Student: The binder covers a mostly helical surface of a cyanobacterial phycobilisome protein, where hydrophobic patches lie among charged side chains. The target is: MFKQLTRLANEADGRFASPSELKFLKDYLETVETRMSAYSKVRDAETTITEKLGATLQSQSPYIFQKGKQDYSAVCQRDRQHVLRISATSMLFDDLDSLREGFLLWYRTIIKAFRDEKASQATYKVLPKIVNEHLTPEEAKLMQPALELDKSILGE

The starting design, an 88-residue minibinder, is: DIDDRAERLRQKAVQSWDSDTSELFELMIQFMDILIEKLEEKEKEMQEKKKKRGDDDDDEDDEDEKELDTLLKKAKRKKEKLEAEADQ

The two are predicted to dock like this:
């Protein structure tokens, strides 16, 4: 949203914006109430979502949160909660650019540095399904771009 | 300056994650204000440039101005609805 607003301000040679240049705002305004409902549901279900995600991943790979003798399940749950919060905020403002460039690309470098790619891929493949269980089809459609971006960038 | 307000609004949303529903309405009202202010700035810029060109404008400029005004009215109505619901 905000990058598109900046482009709208910087484009044109002294003419008003055309209907096609304003379409993103028209579309957004029709979805405000649904975005607010989706945001509230994800916020209210955060603990349920991240606990089910952790349990699902551990049932598939019992040692997924262990490195040597150390158990990283609590650290991994905190990181998943943070990704969920930023993703829902990105959906609320329709701001995928800030999600990608402000967080996900940086967090991917952290995942690679700690060699967590397999756990990350498994996590963000499963996350959309669990989130969608808490949402209507319309709400899930609005969350999908952020959740698919998480999967695309963090699931490499 | 709007970019700074947008960044503060995003950070406020993440920081207020555990807050109640009244905070969500306030966040969205503030976001509508940012959208409305940006659209009003664009409208003003286009009207000032129209004056400087000495009016070689035509039906296309008038139609684009009408579309922007329609969108502004829609955004303002959405903000008013959010404000009314926040008071309930």
């Amino acid at each position: 949203m905000f990058k598109q607003l900046t482009r709208l301000a910087n484009e044109a040679d002294g003419r008003f914006a055309s209907p096609s240049e304003l379409k993103f705002l028209k579309d957004y305004l029709e979805t405000v109430e649904t975005r607010m409902s989706a945001y509230s549901k994800v916020r209210d279900a955060e603990t349920t979502i991240t606990e089910k995600l952790g349990a699902t991943l551990q049932s598939q790979s019992p040692y997924i949160f262990q490195k040597g003798k150390q158990d990283y399940s609590a650290v991994c749950q905190r990181d998943r909660q943070h990704v969920l919060r930023i993703s829902a905020t990105s959906m609320l403002f329709d701001d995928l650019d800030s999600l990608r460039e402000g967080f996900l690309l940086w967090y991917r470098t952290i995942i690679k540095a700690f060699r967590d790619e397999k756990a990350s891929q498994a996590t963000y493949k499963v996350l959309p399904k669990i989130v969608n269980e808490h949402l209507t089809p319309e709400e899930a459609k609005l969350m999908q771009p952020a959740l698919e971006l998480d999967k695309s960038i963090l699931g490499e | 300056d709007i970019d700074d307000r947008a960044e503060r609004l995003r950070q406020k949303a993440v920081q207020s994650w555990d807050s109640d529903t009244s905070e969500l309405f306030e966040l969205m009202i503030q976001f509508m204000d940012i959208l409305i202010e940006k659209l009003e700035e664009k409208e003003k810029e286009m009207q000032e440039k129209k004056k400087k060109r000495g009016d070689d404008d035509d039906d296309e400029d008038d139609e684009d101005e009408k579309e922007l005004d329609t969108l502004l009215k829609k955004a303002k109505r959405k903000k008013e609805k959010l404000e009314a619901e926040a008071d309930q």

Tutor: All structures and binding effects here are computed, and none is measured. Each candidate modifies the incumbent, the best design so far.

Student: Take tryptophan in place of Phe31, which touches target Met1, Phe2, Tyr28 and Phe93. With it come glutamate for Trp17 (nestled between target Tyr39 and Arg85), tyrosine for Leu24 (on target Met36) and aspartate for Lys78 (paired with target Glu33).

Tutor: Predicted affinity falls sharply, and no reliable pose emerges. Lost tryptophan packing, crowding and charge repulsion are all plausible causes.

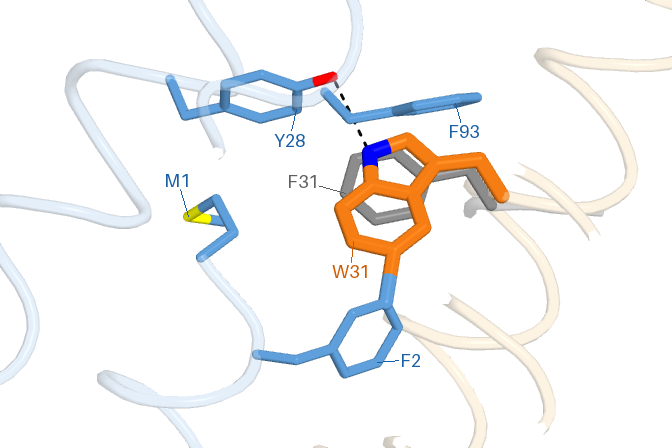
Tryptophan in place of Phe31 near target Met1, Phe2, Tyr28 and Phe93, with the old side chain gray, the new orange and target residues blue. Here and below, any dashes link polar atoms that lie close in one sampled model; the description keeps to bonds found in a majority of the models.

Student: What about tyrosine in place of Asp64, which meets target Phe16 from the third helix?

Tutor: It scores above the incumbent and replaces it. Tyr64 lies against target Ala17, Ser18 and Leu22, where a broad ring probably covers the surface better than a small acid.

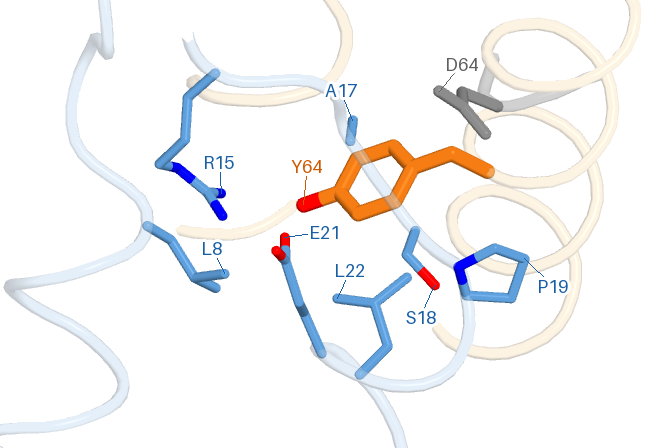
Tyrosine in place of Asp64, near target Ala17, Ser18 and Leu22.

Student: Suppose we put phenylalanine in place of Trp17, which hydrogen-bonds to target Glu46, glycine for Lys42, which bonds to target Leu8's backbone, and phenylalanine for Leu71, on target Leu22, Leu25, Lys26 and Leu29.

Tutor: Predicted affinity falls. Phe17 keeps the same neighbors but lacks the ring NH for that bond. Gly42 loses contact and may loosen its helix, while Phe71 misses target Leu22. Any of these could contribute.

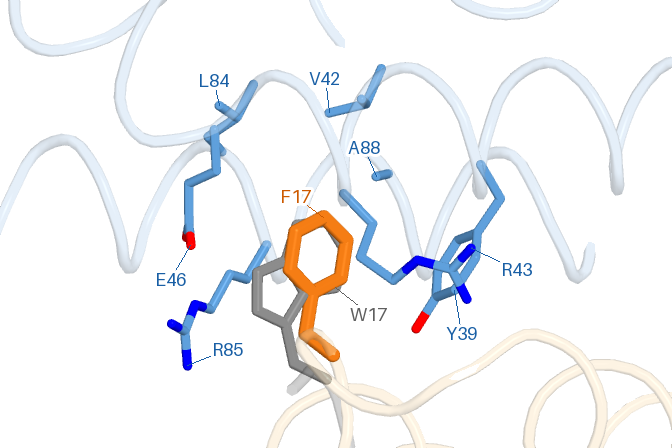
Phenylalanine in place of Trp17, among target Tyr39, Arg43, Glu46 and Arg85.

Student: And lysine in place of Asp18, a loop residue paired with target Arg85? Add phenylalanine for Ile2, grazing target Thr6, and alanines for Lys42 and Leu68, on target Leu8 and Leu22 respectively.

Tutor: That scores below the incumbent. Phe2 reaches the target's Phe2, but Lys18 brings like charges together and both alanines give up packing, which may outweigh the new contact.

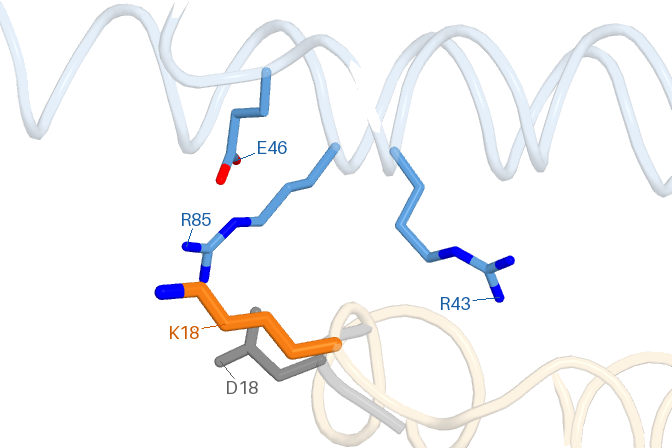
Lysine in place of Asp18, near target Arg43, Glu46 and Arg85.

Student: Consider tyrosine in place of Phe31, in its aromatic cluster. It comes with asparagine for Arg10 (paired with target Asp95), serine for Ala13 (on target Phe93) and methionine for Glu60 (on target Phe16).

Tutor: Predicted affinity holds about steady. Tyr31 adds a hydrogen bond to target Phe93's backbone, while Asn10 loses the salt bridge, so gains and losses may cancel.

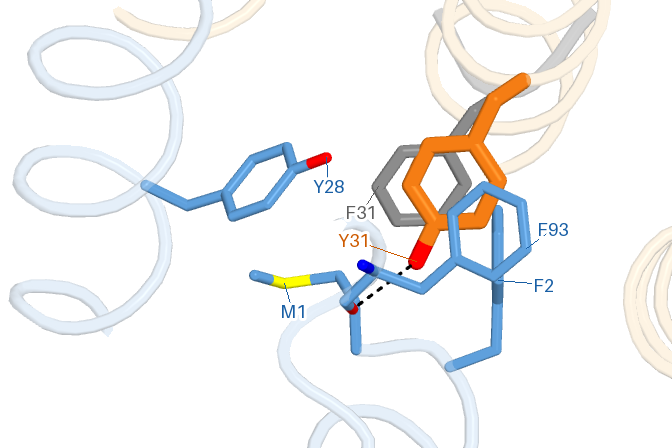
Tyrosine in place of Phe31, beside target Met1, Phe2, Tyr28 and Phe93.

Student: How about glutamine in place of Lys49, which only brushes target Arg15?

Tutor: It scores level with the incumbent. Gln49 just skims target Asp13, suggesting a peripheral position.

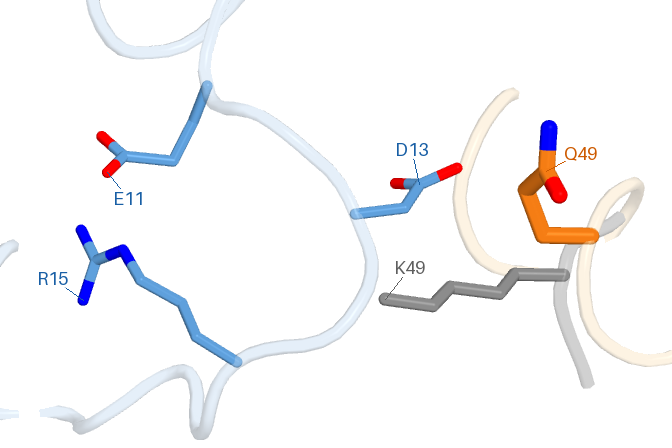
Glutamine in place of Lys49, near target Asp13 and Arg15.

Student: Now tyrosine in place of Phe31 again, with valine for Leu68 and serine for Ala75, which rest on target Leu22 and Leu29 respectively.

Tutor: There is little predicted change. Tyr31's backbone bond returns, but Val68 and Ser75 make little contact, perhaps offsetting it.

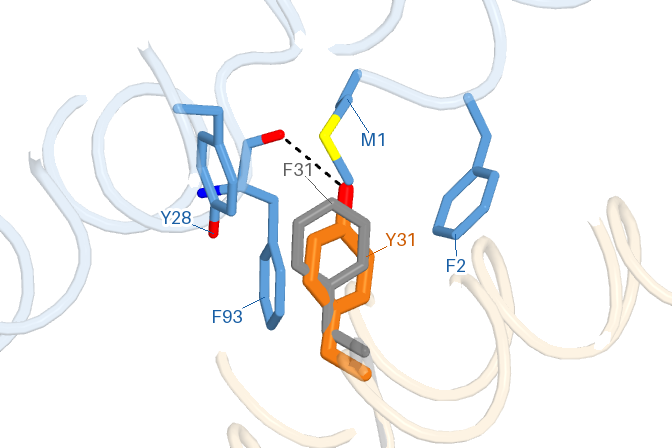
Tyrosine in place of Phe31, with target Phe2, Tyr28 and Phe93.

Student: What of isoleucine in place of Leu24, against target Met36, Tyr39 and Leu92, plus leucine for Ala6, on target Phe2, and glutamine for Asp18, by target Arg85?

Tutor: The candidate roughly ties the incumbent. Ile24 loses target Leu92, Leu6 gains target Leu5, and Gln18 drops the salt bridge, which therefore seems dispensable.

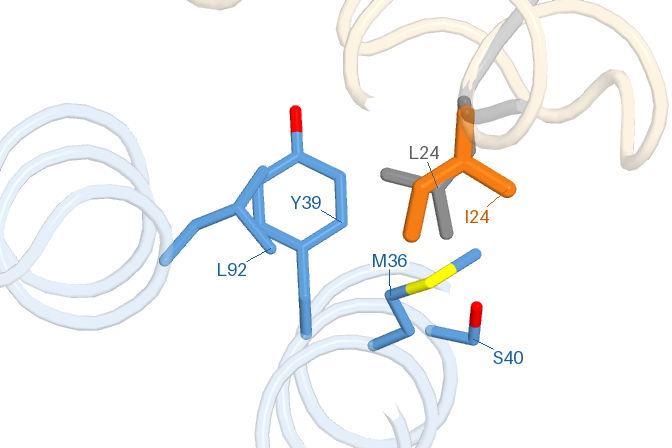
Isoleucine in place of Leu24, near target Met36, Tyr39 and Leu92.

Student: In the first helix, take leucine in place of Val14, on target Thr89, valine for Ile2, grazing target Thr6, and arginine for Glu7, which has no steady partner.

Tutor: Predicted affinity rises, and all three carry forward. Leu14 reaches target Arg85 and Ile86, Val2 meets target Phe2, and Arg7 remains unpartnered. Added hydrophobic packing may help, though no substitution is isolated.

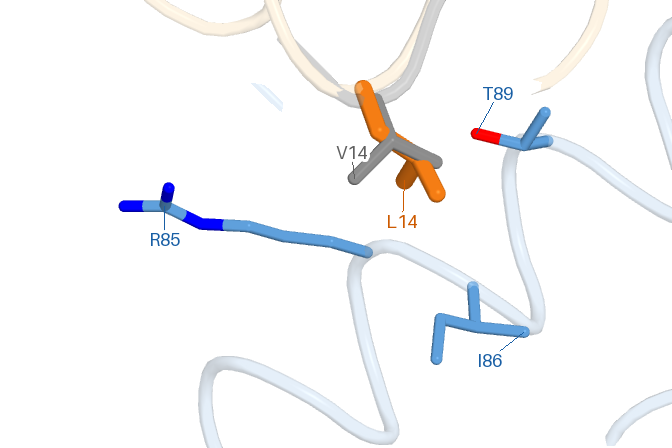
Leucine in place of Val14, beside target Arg85, Ile86 and Thr89.

Student: And aspartate in place of Thr21, which makes no lasting target contact?

Tutor: Predicted affinity stays about the same, even though Asp21 hydrogen-bonds to target Ser40 and pairs with target Arg43. Such bonds may only repay the cost of shedding water.

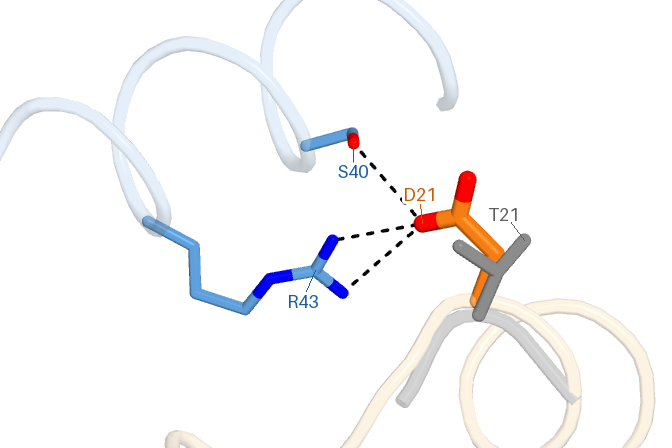
Aspartate in place of Thr21, with target Ser40 and Arg43.

Student: Take isoleucine in place of Leu71, whose partners include target Leu29. Add aspartate for Met28 (on target Met36 and Leu92), serine for Glu60 (bonded to target Ser18) and tryptophan for Lys78 (paired with target Glu33).

Tutor: This scores below the incumbent. Ile71 loses target Leu29, Ser60 loses contact, and Trp78 trades a salt bridge for packing. Asp28 keeps only target Met36, and a charge on that greasy patch is probably costly.

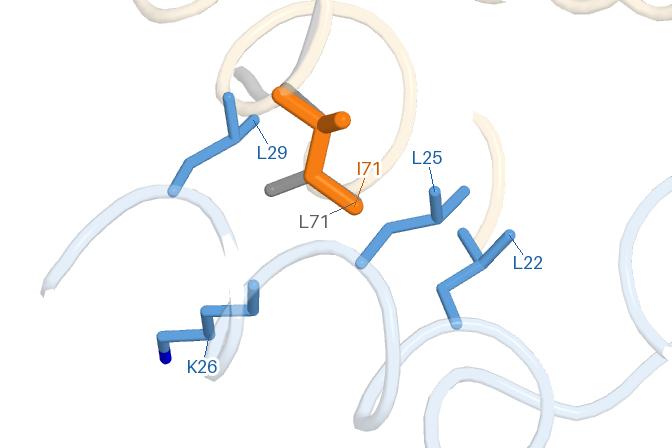
Isoleucine in place of Leu71, among target Leu22, Leu25, Lys26 and Leu29.

Student: What about asparagine in place of Arg10, bonded to target Asp95 and Ser98, with arginine for Leu82, on target Met36? Glutamine also replaces Asp20 and glutamate Lys49, which graze target Arg43 and Arg15 respectively.

Tutor: It scores far below the incumbent, with no dependable pose. Asn10 was tolerated in another combination, so the charge at 82, beside a hydrophobic patch, is a suspect, though unproven.

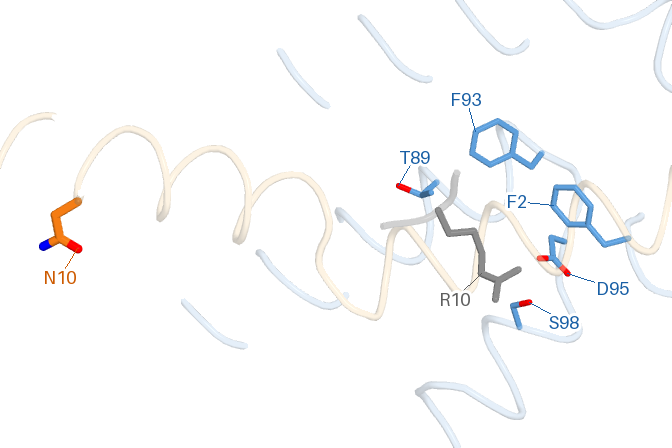
Asparagine in place of Arg10, overlaid on the earlier design's pose near target Phe93, Asp95 and Ser98.

Student: Suppose leucine goes in place of the cluster's Phe31, arginine for the unpartnered Ile34, methionine for Glu60, on target Ser18, and histidine for Ala75, on target Leu29.

Tutor: Predicted affinity falls steeply, and the pose is uncertain. Leu31 may underfill the aromatic cluster, or His75 may crowd its site, but no trustworthy contacts settle it.

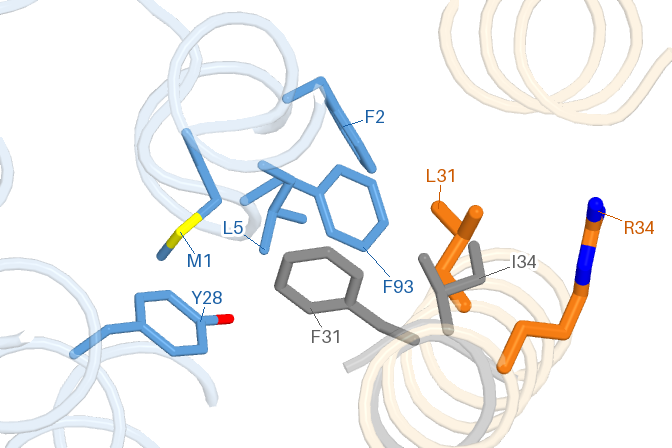
Leucine in place of Phe31 and arginine in place of Ile34, overlaid on the earlier design's pose near target Phe2, Tyr28 and Phe93.

Student: And glutamine in place of Asp61, in faint contact with target Ala17?

Tutor: Predicted affinity hardly moves. Gln61 touches that residue just as lightly, so it probably contributes little.

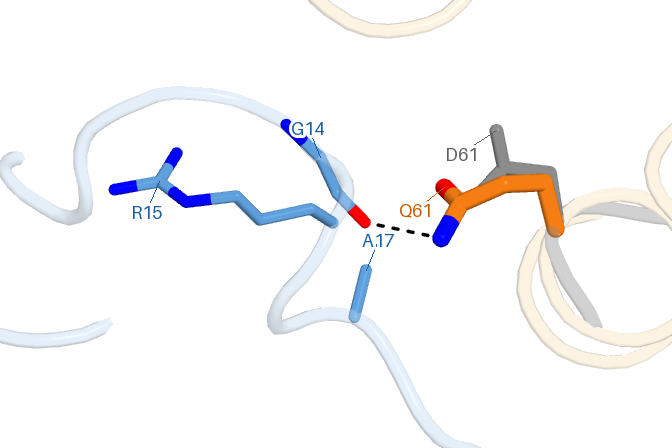
Glutamine in place of Asp61, near target Gly14, Arg15 and Ala17.

Student: Consider valine in place of Ala13, on target Phe93, and aspartate for the unpartnered Thr21. Add valine for Lys38, grazing target Ala9, and tyrosine for Lys74, on target Leu29 and paired with Glu30.

Tutor: The candidate scores above the incumbent, and all four are kept. Val13 adds target Tyr39, Val38 fits against target Leu5, Leu8 and Ala9, and Tyr74 lies across target Leu29 and Glu30. Asp21 forms its two bonds, but it was neutral alone, so the new packing is the likelier cause.

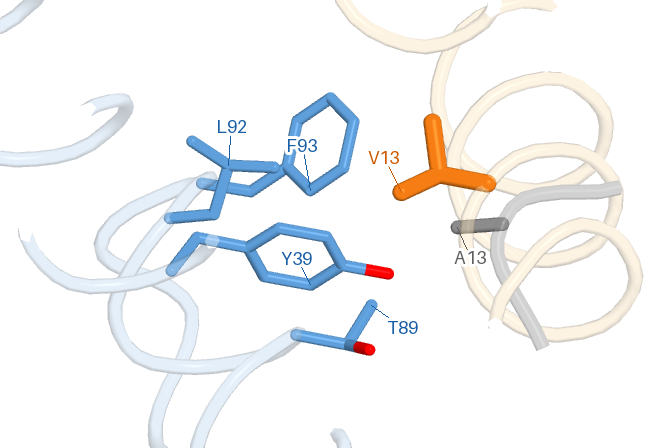
Valine in place of Ala13, beside target Tyr39 and Phe93.

Student: What about tyrosine in place of Trp17, still bonded to target Glu46, valine for Ser19, grazing target Arg43, and tryptophan for Leu39, on target Leu25?

Tutor: Predicted affinity falls a long way. Tyr17 retains only target Arg85, although Val19 gains target Tyr39 and Trp39 spreads to target Leu8 and Leu22. Those gains apparently cannot replace the filled pocket, or Trp39's bulk may disturb the fit.

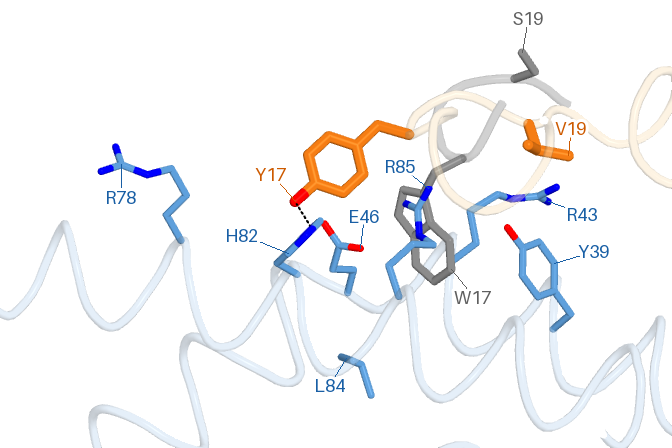
Tyrosine in place of Trp17 and valine in place of Ser19, near target Tyr39, Arg43, Glu46 and Arg85.

Student: Which design comes out best?

Tutor: The one carrying Val2, Arg7, Val13, Leu14, Asp21, Val38, Tyr64 and Tyr74, which scores far above the start with a confidently predicted interface: DVDDRARRLRQKVLQSWDSDDSELFELMIQFMDILIEVLEEKEKEMQEKKKKRGDDDDDEDDEYEKELDTLLKYAKRKKEKLEAEADQ

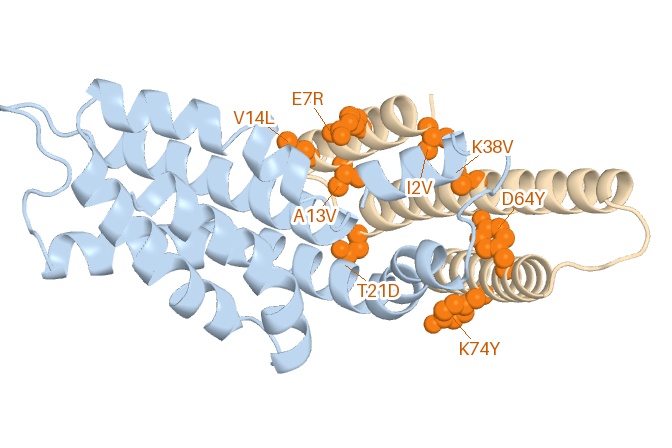
The final complex, with the target pale blue, the binder pale orange and side chains that differ from the start as orange spheres.

Student: So what does this target want from a binder?

Tutor: The predictions favor tryptophan at binder position 17, filling the pocket around target Tyr39 and Arg85 and bonding to Glu46, and phenylalanine or tyrosine at 31, against target Phe2, Tyr28 and Phe93. They favor hydrophobic side chains at 24, 28 and 82 over target Met36, leucine at 71, and lysines at 42 and 78. Tyrosine at 64 is the only gain isolated, while aliphatic residues at 13, 14 and 38 and tyrosine at 74 have support in combinations.

They give little reward for polar swaps at the rim. Although the blame is always shared, they argue against replacing Trp17, stripping the side chain at 42, or putting charges on the hydrophobic patches.